# Designing a minibinder for an Enterococcus SWIM zinc finger family protein

Target sequence: MNNWKEYFLETTIDLGYSYFIGEQVKNFKVKQKQITANITSNENYHAIIDLVDHFYLEKMVCSCPCLSNDHCPHLVAVLFEYNKYLQKKDANNSAYLVSYAEDSQIRPFLKMILKENDHLAKRFQQYIYSDASFDINKYQAYYEKQSASSLKKEPADKKRGLKKKKQILSVKQMEYLNYSKQKIQHTIQENWHSPTIRTQYVNYLLKNRIYKEAEKVLQESLLLDRQSPDLVQLHRYSLKKLYYKLGKKKHT

Starting binder: DWEEEFLEKIRKELKKELSDYLNKDLQEIIGDIFLEFFEFNEQTEALAAVLRVLRENKIPDEVIDAILEIVLDIFDYFQVKFLILEEKIEEEEE

All structures and binding effects here are computed predictions that experiments would need to confirm.

## Trial 1: aspartate 76 to arginine

Does this substitution enhance binding? No, predicted binding is diminished. In the binder's fourth helix, Asp76 rests against target Lys172 and hydrogen-bonds to target Gln173. Arginine loses these contacts and brings a positive charge near the lysine, so repulsion is a likely cause. The starting design remains the incumbent, the best so far.

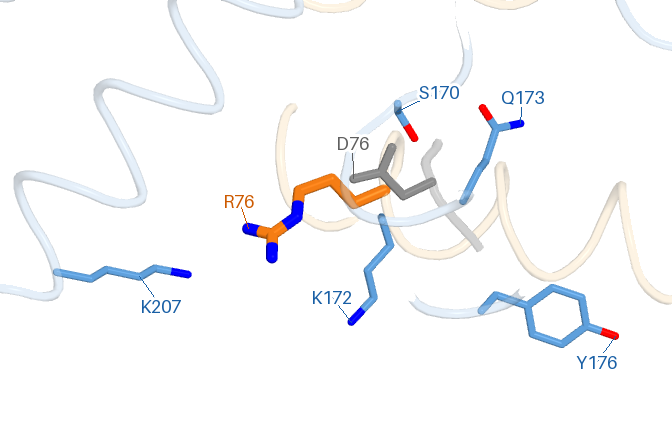
Aspartate 76 to arginine near target Lys172 and Gln173, with the old side chain gray, the new one orange and target residues blue. Each close-up shows one of several predicted models, with close polar atoms joined by dashes; only those that persist from model to model count as bonds in the text.

## Trial 2: glutamate 3 to leucine

Does this sacrifice binding strength? No, predicted strength is preserved. Neither side chain at this first-helix position touches the target steadily, which may explain the indifference even though the pose shifts. The incumbent stays.

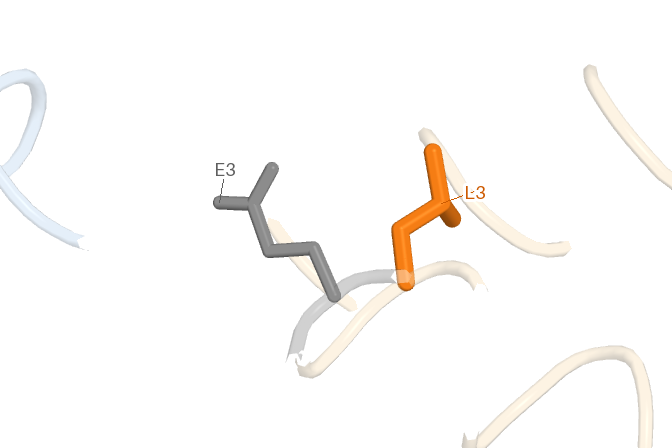
Glutamate 3 to leucine, with no target residue close enough to draw.

## Trial 3: glutamate 3 to aspartate, arginine 52 to leucine, leucine 83 to isoleucine

Which way does binding move? In the prediction, it stays about flat. Binder position 3 still makes no steady contact. In the third helix, Leu52 gives up arginine's salt bridge to target Asp230, while in the fourth, Ile83 settles against target Leu177. That packing and new hydrogen bonds elsewhere may offset the loss. The incumbent is unchanged.

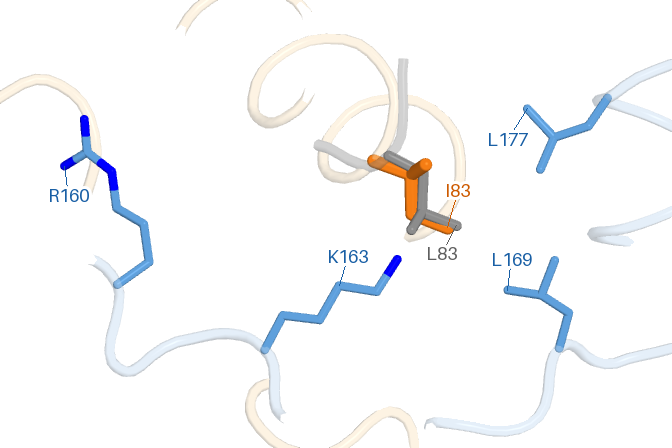
Leucine 83 to isoleucine near target Leu169 and Leu177.

## Trial 4: aspartate 32 to valine, leucine 51 to aspartate

Would these compromise the binder's hold? Yes, severely, according to the prediction. Binder position 32, in the second helix, has no steady contact either way. Leu51, in the third, nestles against target Gln233, Leu234 and Tyr237, whereas aspartate keeps only Leu234. The pose shifts, and binder Asp61 loses its bonds to target Tyr237 and Lys240. A charge in this largely hydrophobic patch is the likelier culprit. Both substitutions are dropped.

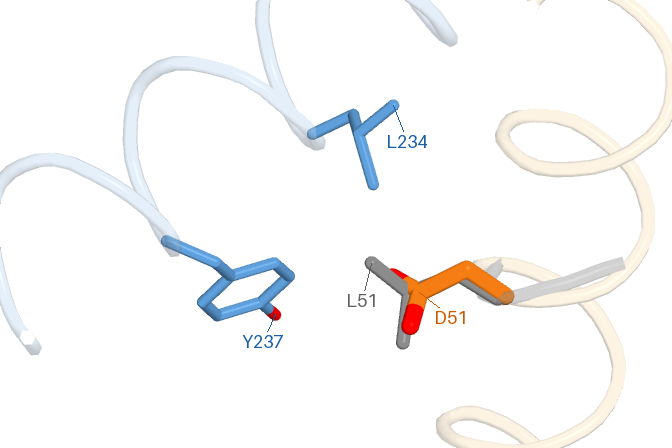
Leucine 51 to aspartate beside target Leu234 and Tyr237.

## Trial 5: tryptophan 2 to leucine, glutamate 39 to serine, alanine 48 to proline

Does this variant bind better? No, it is predicted to bind far worse. Binder position 2 lacks steady contacts, and position 39 only grazes the target. Ala48 fits against target Asp230, Leu231 and Leu234, and proline loses Leu231 as the pose shifts. Lacking a backbone amide hydrogen, proline may distort the third helix, though its effect is not isolated. The incumbent stands.

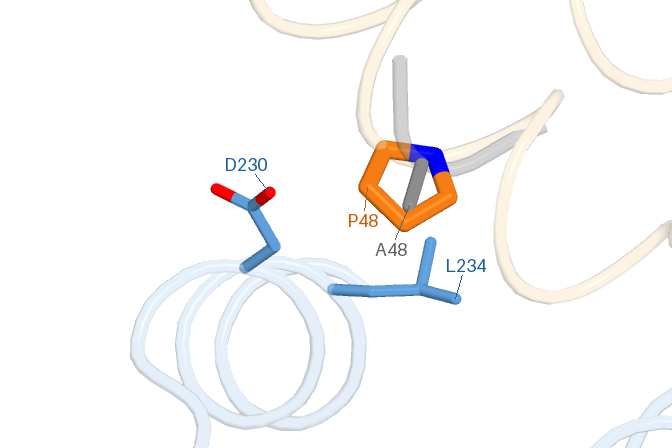
Alanine 48 to proline beside target Asp230 and Leu234.

## Trial 6: isoleucine 74 to leucine

Is binding enhanced? Yes, predicted binding is enhanced. Neither residue at this fourth-helix position touches the target steadily, so contacts do not explain the gain. Leucine generally suits helices better and might steady the binder's fold. This variant becomes the incumbent.

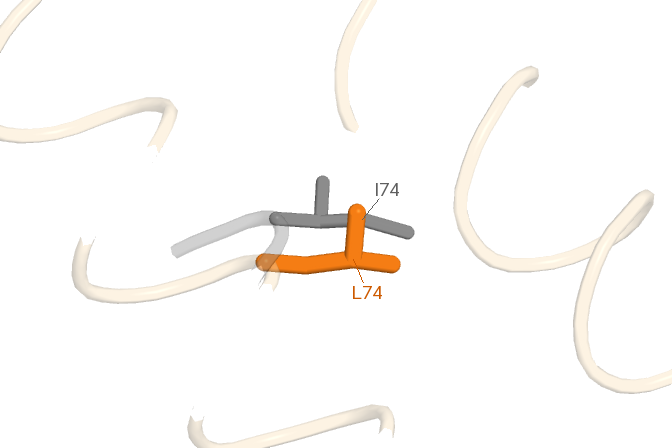
Isoleucine 74 to leucine, with no target residue close enough to draw.

## Trial 7: threonine 44 to alanine, glutamate 45 to phenylalanine

Does this pair sacrifice binding strength? Yes, predicted strength falls. In the third helix, Ala44 trades threonine's hydrogen bond to target Thr199 for a backbone bond to target Thr196. Phe45 lies against target Leu231, as glutamate does. The pose shifts and, despite some new contacts, binder Asn41 loses its hydrogen bond to target Gln173 and binder Asp73 its salt bridge to target Lys172. The pair is not kept.

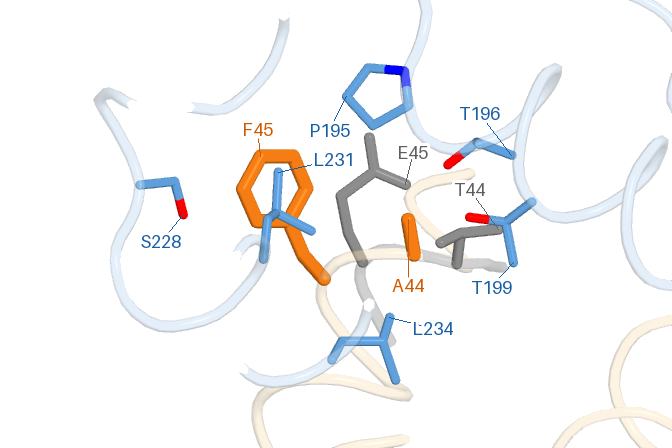
Threonine 44 to alanine and glutamate 45 to phenylalanine near target Thr196, Thr199 and Leu231.

## Trial 8: threonine 44 to alanine, aspartate 61 to glutamate

In which direction does binding move? Upward, in the prediction. Ala44 again sits against target Pro195 and Thr196. In the fourth helix, Glu61 leans on target Tyr237, giving up aspartate's backbone bond to it and salt bridge to target Lys240. Binder Arg55 now hydrogen-bonds to target Gln233 and no longer crowds Lys240, perhaps easing repulsion. Alanine is evidently tolerable, casting suspicion on Phe45 in the previous trial, but neither substitution here earns sole credit. Both join the incumbent.

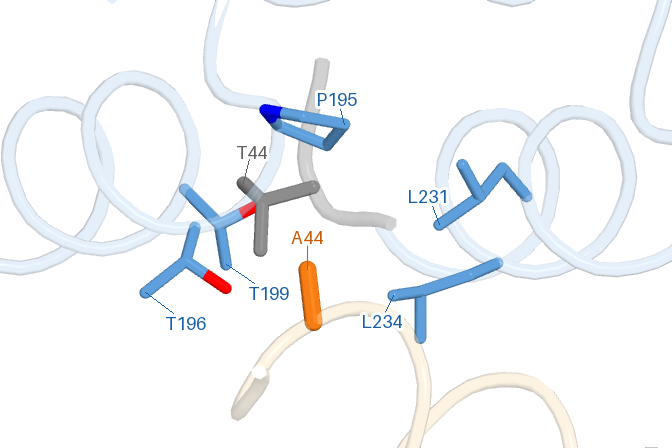
Threonine 44 to alanine near target Pro195, Thr196 and Thr199.

## Trial 9: aspartate 65 to tryptophan

Would this loosen the binder's hold? Probably not, as the predicted hold is about the same. Asp65, in the fourth helix, hydrogen-bonds to target Tyr237 and forms a salt bridge with target Lys241. Tryptophan still touches the lysine and bonds to the tyrosine through the backbone. In the shifted pose, binder Glu69 takes over the salt bridge, plausibly compensating. The incumbent keeps Asp65.

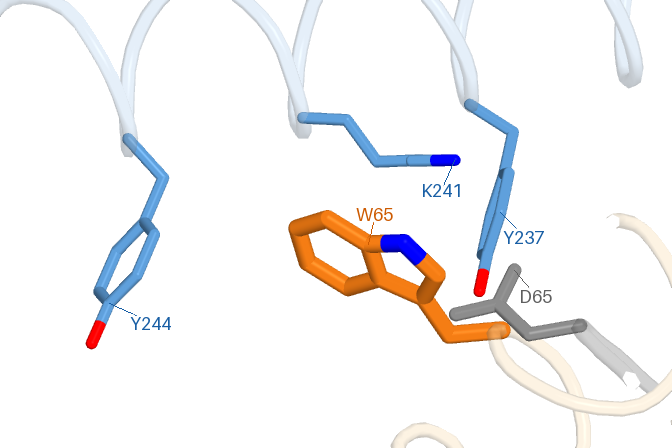
Aspartate 65 to tryptophan near target Tyr237, Lys241 and Tyr244.

## Trial 10: alanine 44 to glutamate, isoleucine 64 to threonine, glutamine 79 to leucine

Do these make the binder bind better? No, predicted binding is much worse. Glu44 hydrogen-bonds to target Thr199 but pushes a charge against target Leu231 and Leu234. In the fourth helix, Thr64 retains little of isoleucine's packing on target Tyr237, and Leu79 reaches target Leu162 but loses a backbone bond to target Gln173. Burying charge and thinning hydrophobic contact could both contribute. None is carried forward.

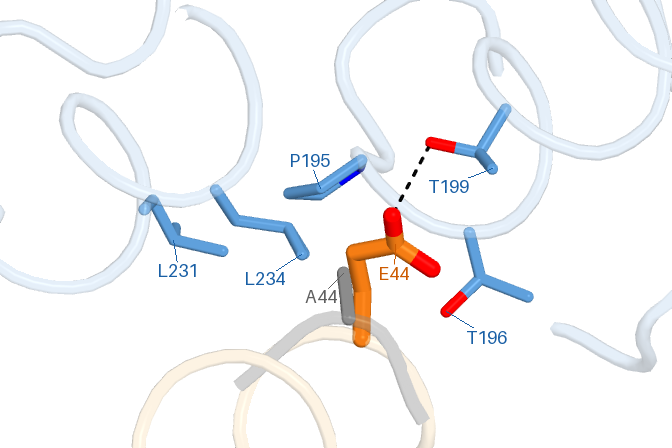
Alanine 44 to glutamate near target Thr199, Leu231 and Leu234.

## Trial 11: alanine 49 to aspartate, lysine 88 to arginine

Does this pair enhance binding? No, predicted binding is greatly diminished. Ala49, in the third helix, just brushes target Asp230, so aspartate sets one negative charge beside another. The pose shifts, and binder Arg52 loses its packing there. Binder position 88 has no steady contact either way, making repulsion the likelier explanation. The incumbent remains.

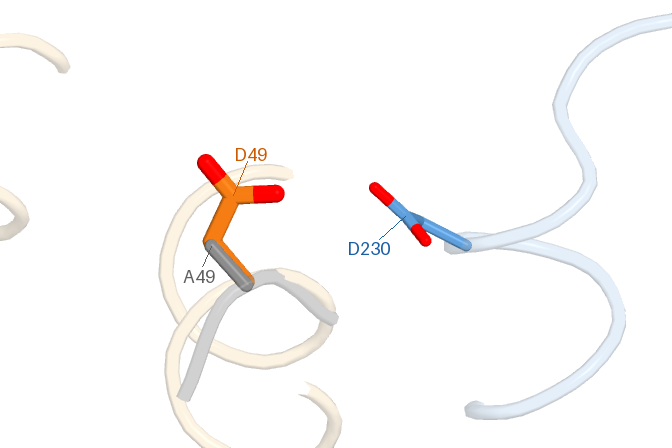
Alanine 49 to aspartate beside target Asp230.

## Trial 12: alanine 44 to arginine, arginine 55 to leucine, leucine 72 to phenylalanine

Is binding strength sacrificed? Yes, heavily, in the prediction. No reliable pose emerges, so the new contacts cannot be read. Arginine may be too bulky for Ala44's place against target Pro195 and Thr196. Leucine also cannot make Arg55's hydrogen bond to target Gln233, and phenylalanine enlarges a residue that grazes target Asn203. The cause is unresolved, and all are dropped.

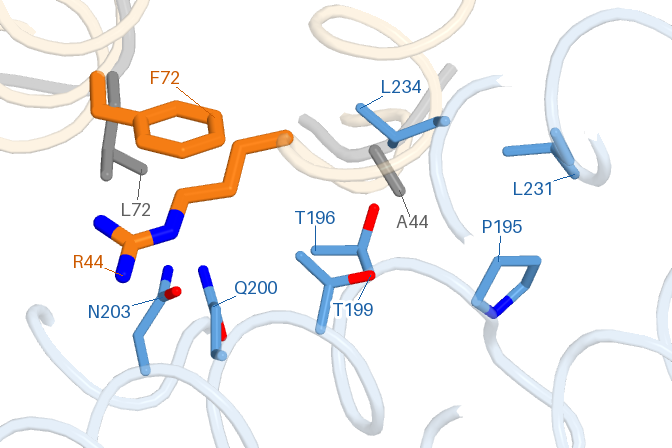
Alanine 44 to arginine and leucine 72 to phenylalanine, laid onto the earlier pose near target Pro195, Thr196 and Asn203.

## Trial 13: alanine 48 to glycine, glutamine 79 to asparagine

Where does binding go? Downward, by the prediction. Asn79 keeps glutamine's contacts with target Gln173, but Gly48 loses target Leu231 and scarcely reaches target Asp230 and Leu234. Removing alanine's methyl group probably leaves a gap and makes the helix more flexible. The incumbent holds.

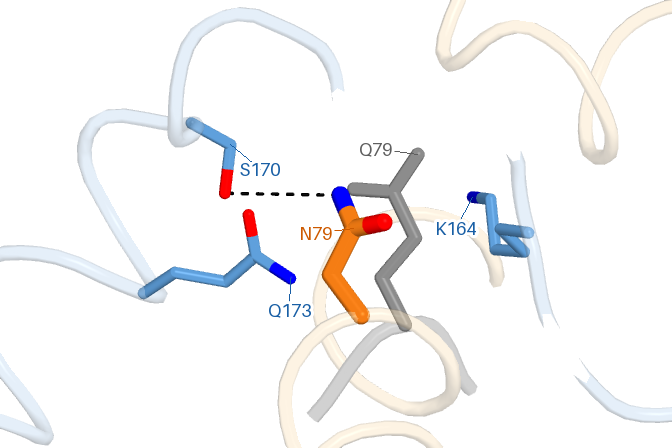
Glutamine 79 to asparagine near target Ser170 and Gln173.

## Trial 14: asparagine 41 to glycine, arginine 55 to methionine, phenylalanine 82 to leucine

Would these compromise the hold? Unlikely, as it is predicted to tighten. Gly41, in a loop, gives up hydrogen bonds to target Ile168 and Gln173. Met55 packs against target Gln233 instead of hydrogen-bonding to it, and Leu82, in the fourth helix, rests on target Leu162 where phenylalanine meets Lys163. Binder Glu39, Leu51 and Glu61 also gain contacts. Better packing may outweigh the lost bonds, though no substitution is isolated. All join the incumbent.

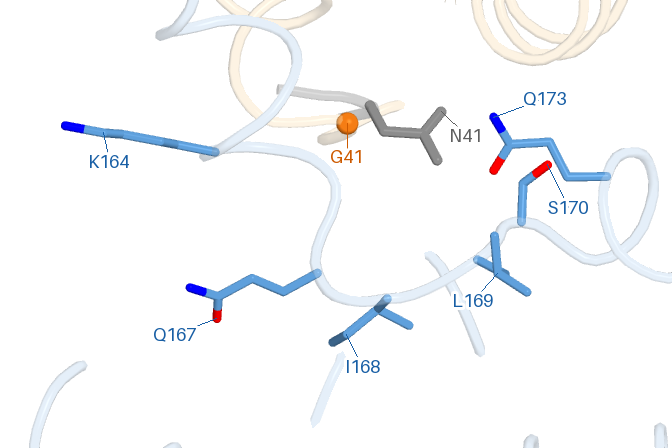
Asparagine 41 to glycine near target Ile168 and Gln173.

## What this target wants

The last variant is the overall best, with a confidently modelled interface and far better predicted binding than the start. It carries Gly41, Ala44, Met55, Glu61, Leu74 and Leu82.

Final binder: DWEEEFLEKIRKELKKELSDYLNKDLQEIIGDIFLEFFEFGEQAEALAAVLRVLMENKIPEEVIDAILEIVLDLFDYFQVKLLILEEKIEEEEE

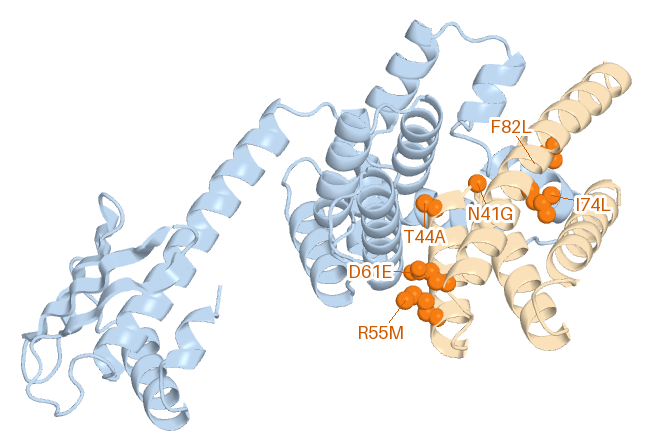
The final complex, with the target pale blue, the binder pale orange and side chains that differ from the start as orange spheres.

The predictions favor small residues at binder positions 44 and 48, with alanine fitting against target Pro195 and Thr196 at the first and Leu231 and Leu234 at the second. They favor hydrophobic side chains at binder positions 47, 51, 64 and 68, covering target Leu234 and Tyr237. In the final model, binder Leu82 meets target Leu162, and binder Val80, Leu83 and Ile84 gather around target Tyr176. Away from the interface, leucine is preferred to isoleucine at binder position 74.

Around these patches, the favored design pairs opposite charges: binder Asp76 lies by target Lys172, Glu61 and Asp65 by target Lys240 and Lys241, and Arg52 by target Asp230, although Arg52 and Asp65 appear replaceable. The predictions argue against like charges facing target Lys172 or Asp230. Less certainly, since the substitutions come in groups, they disfavor charged residues at binder positions 44 and 51, proline or glycine at 48, and threonine at 64.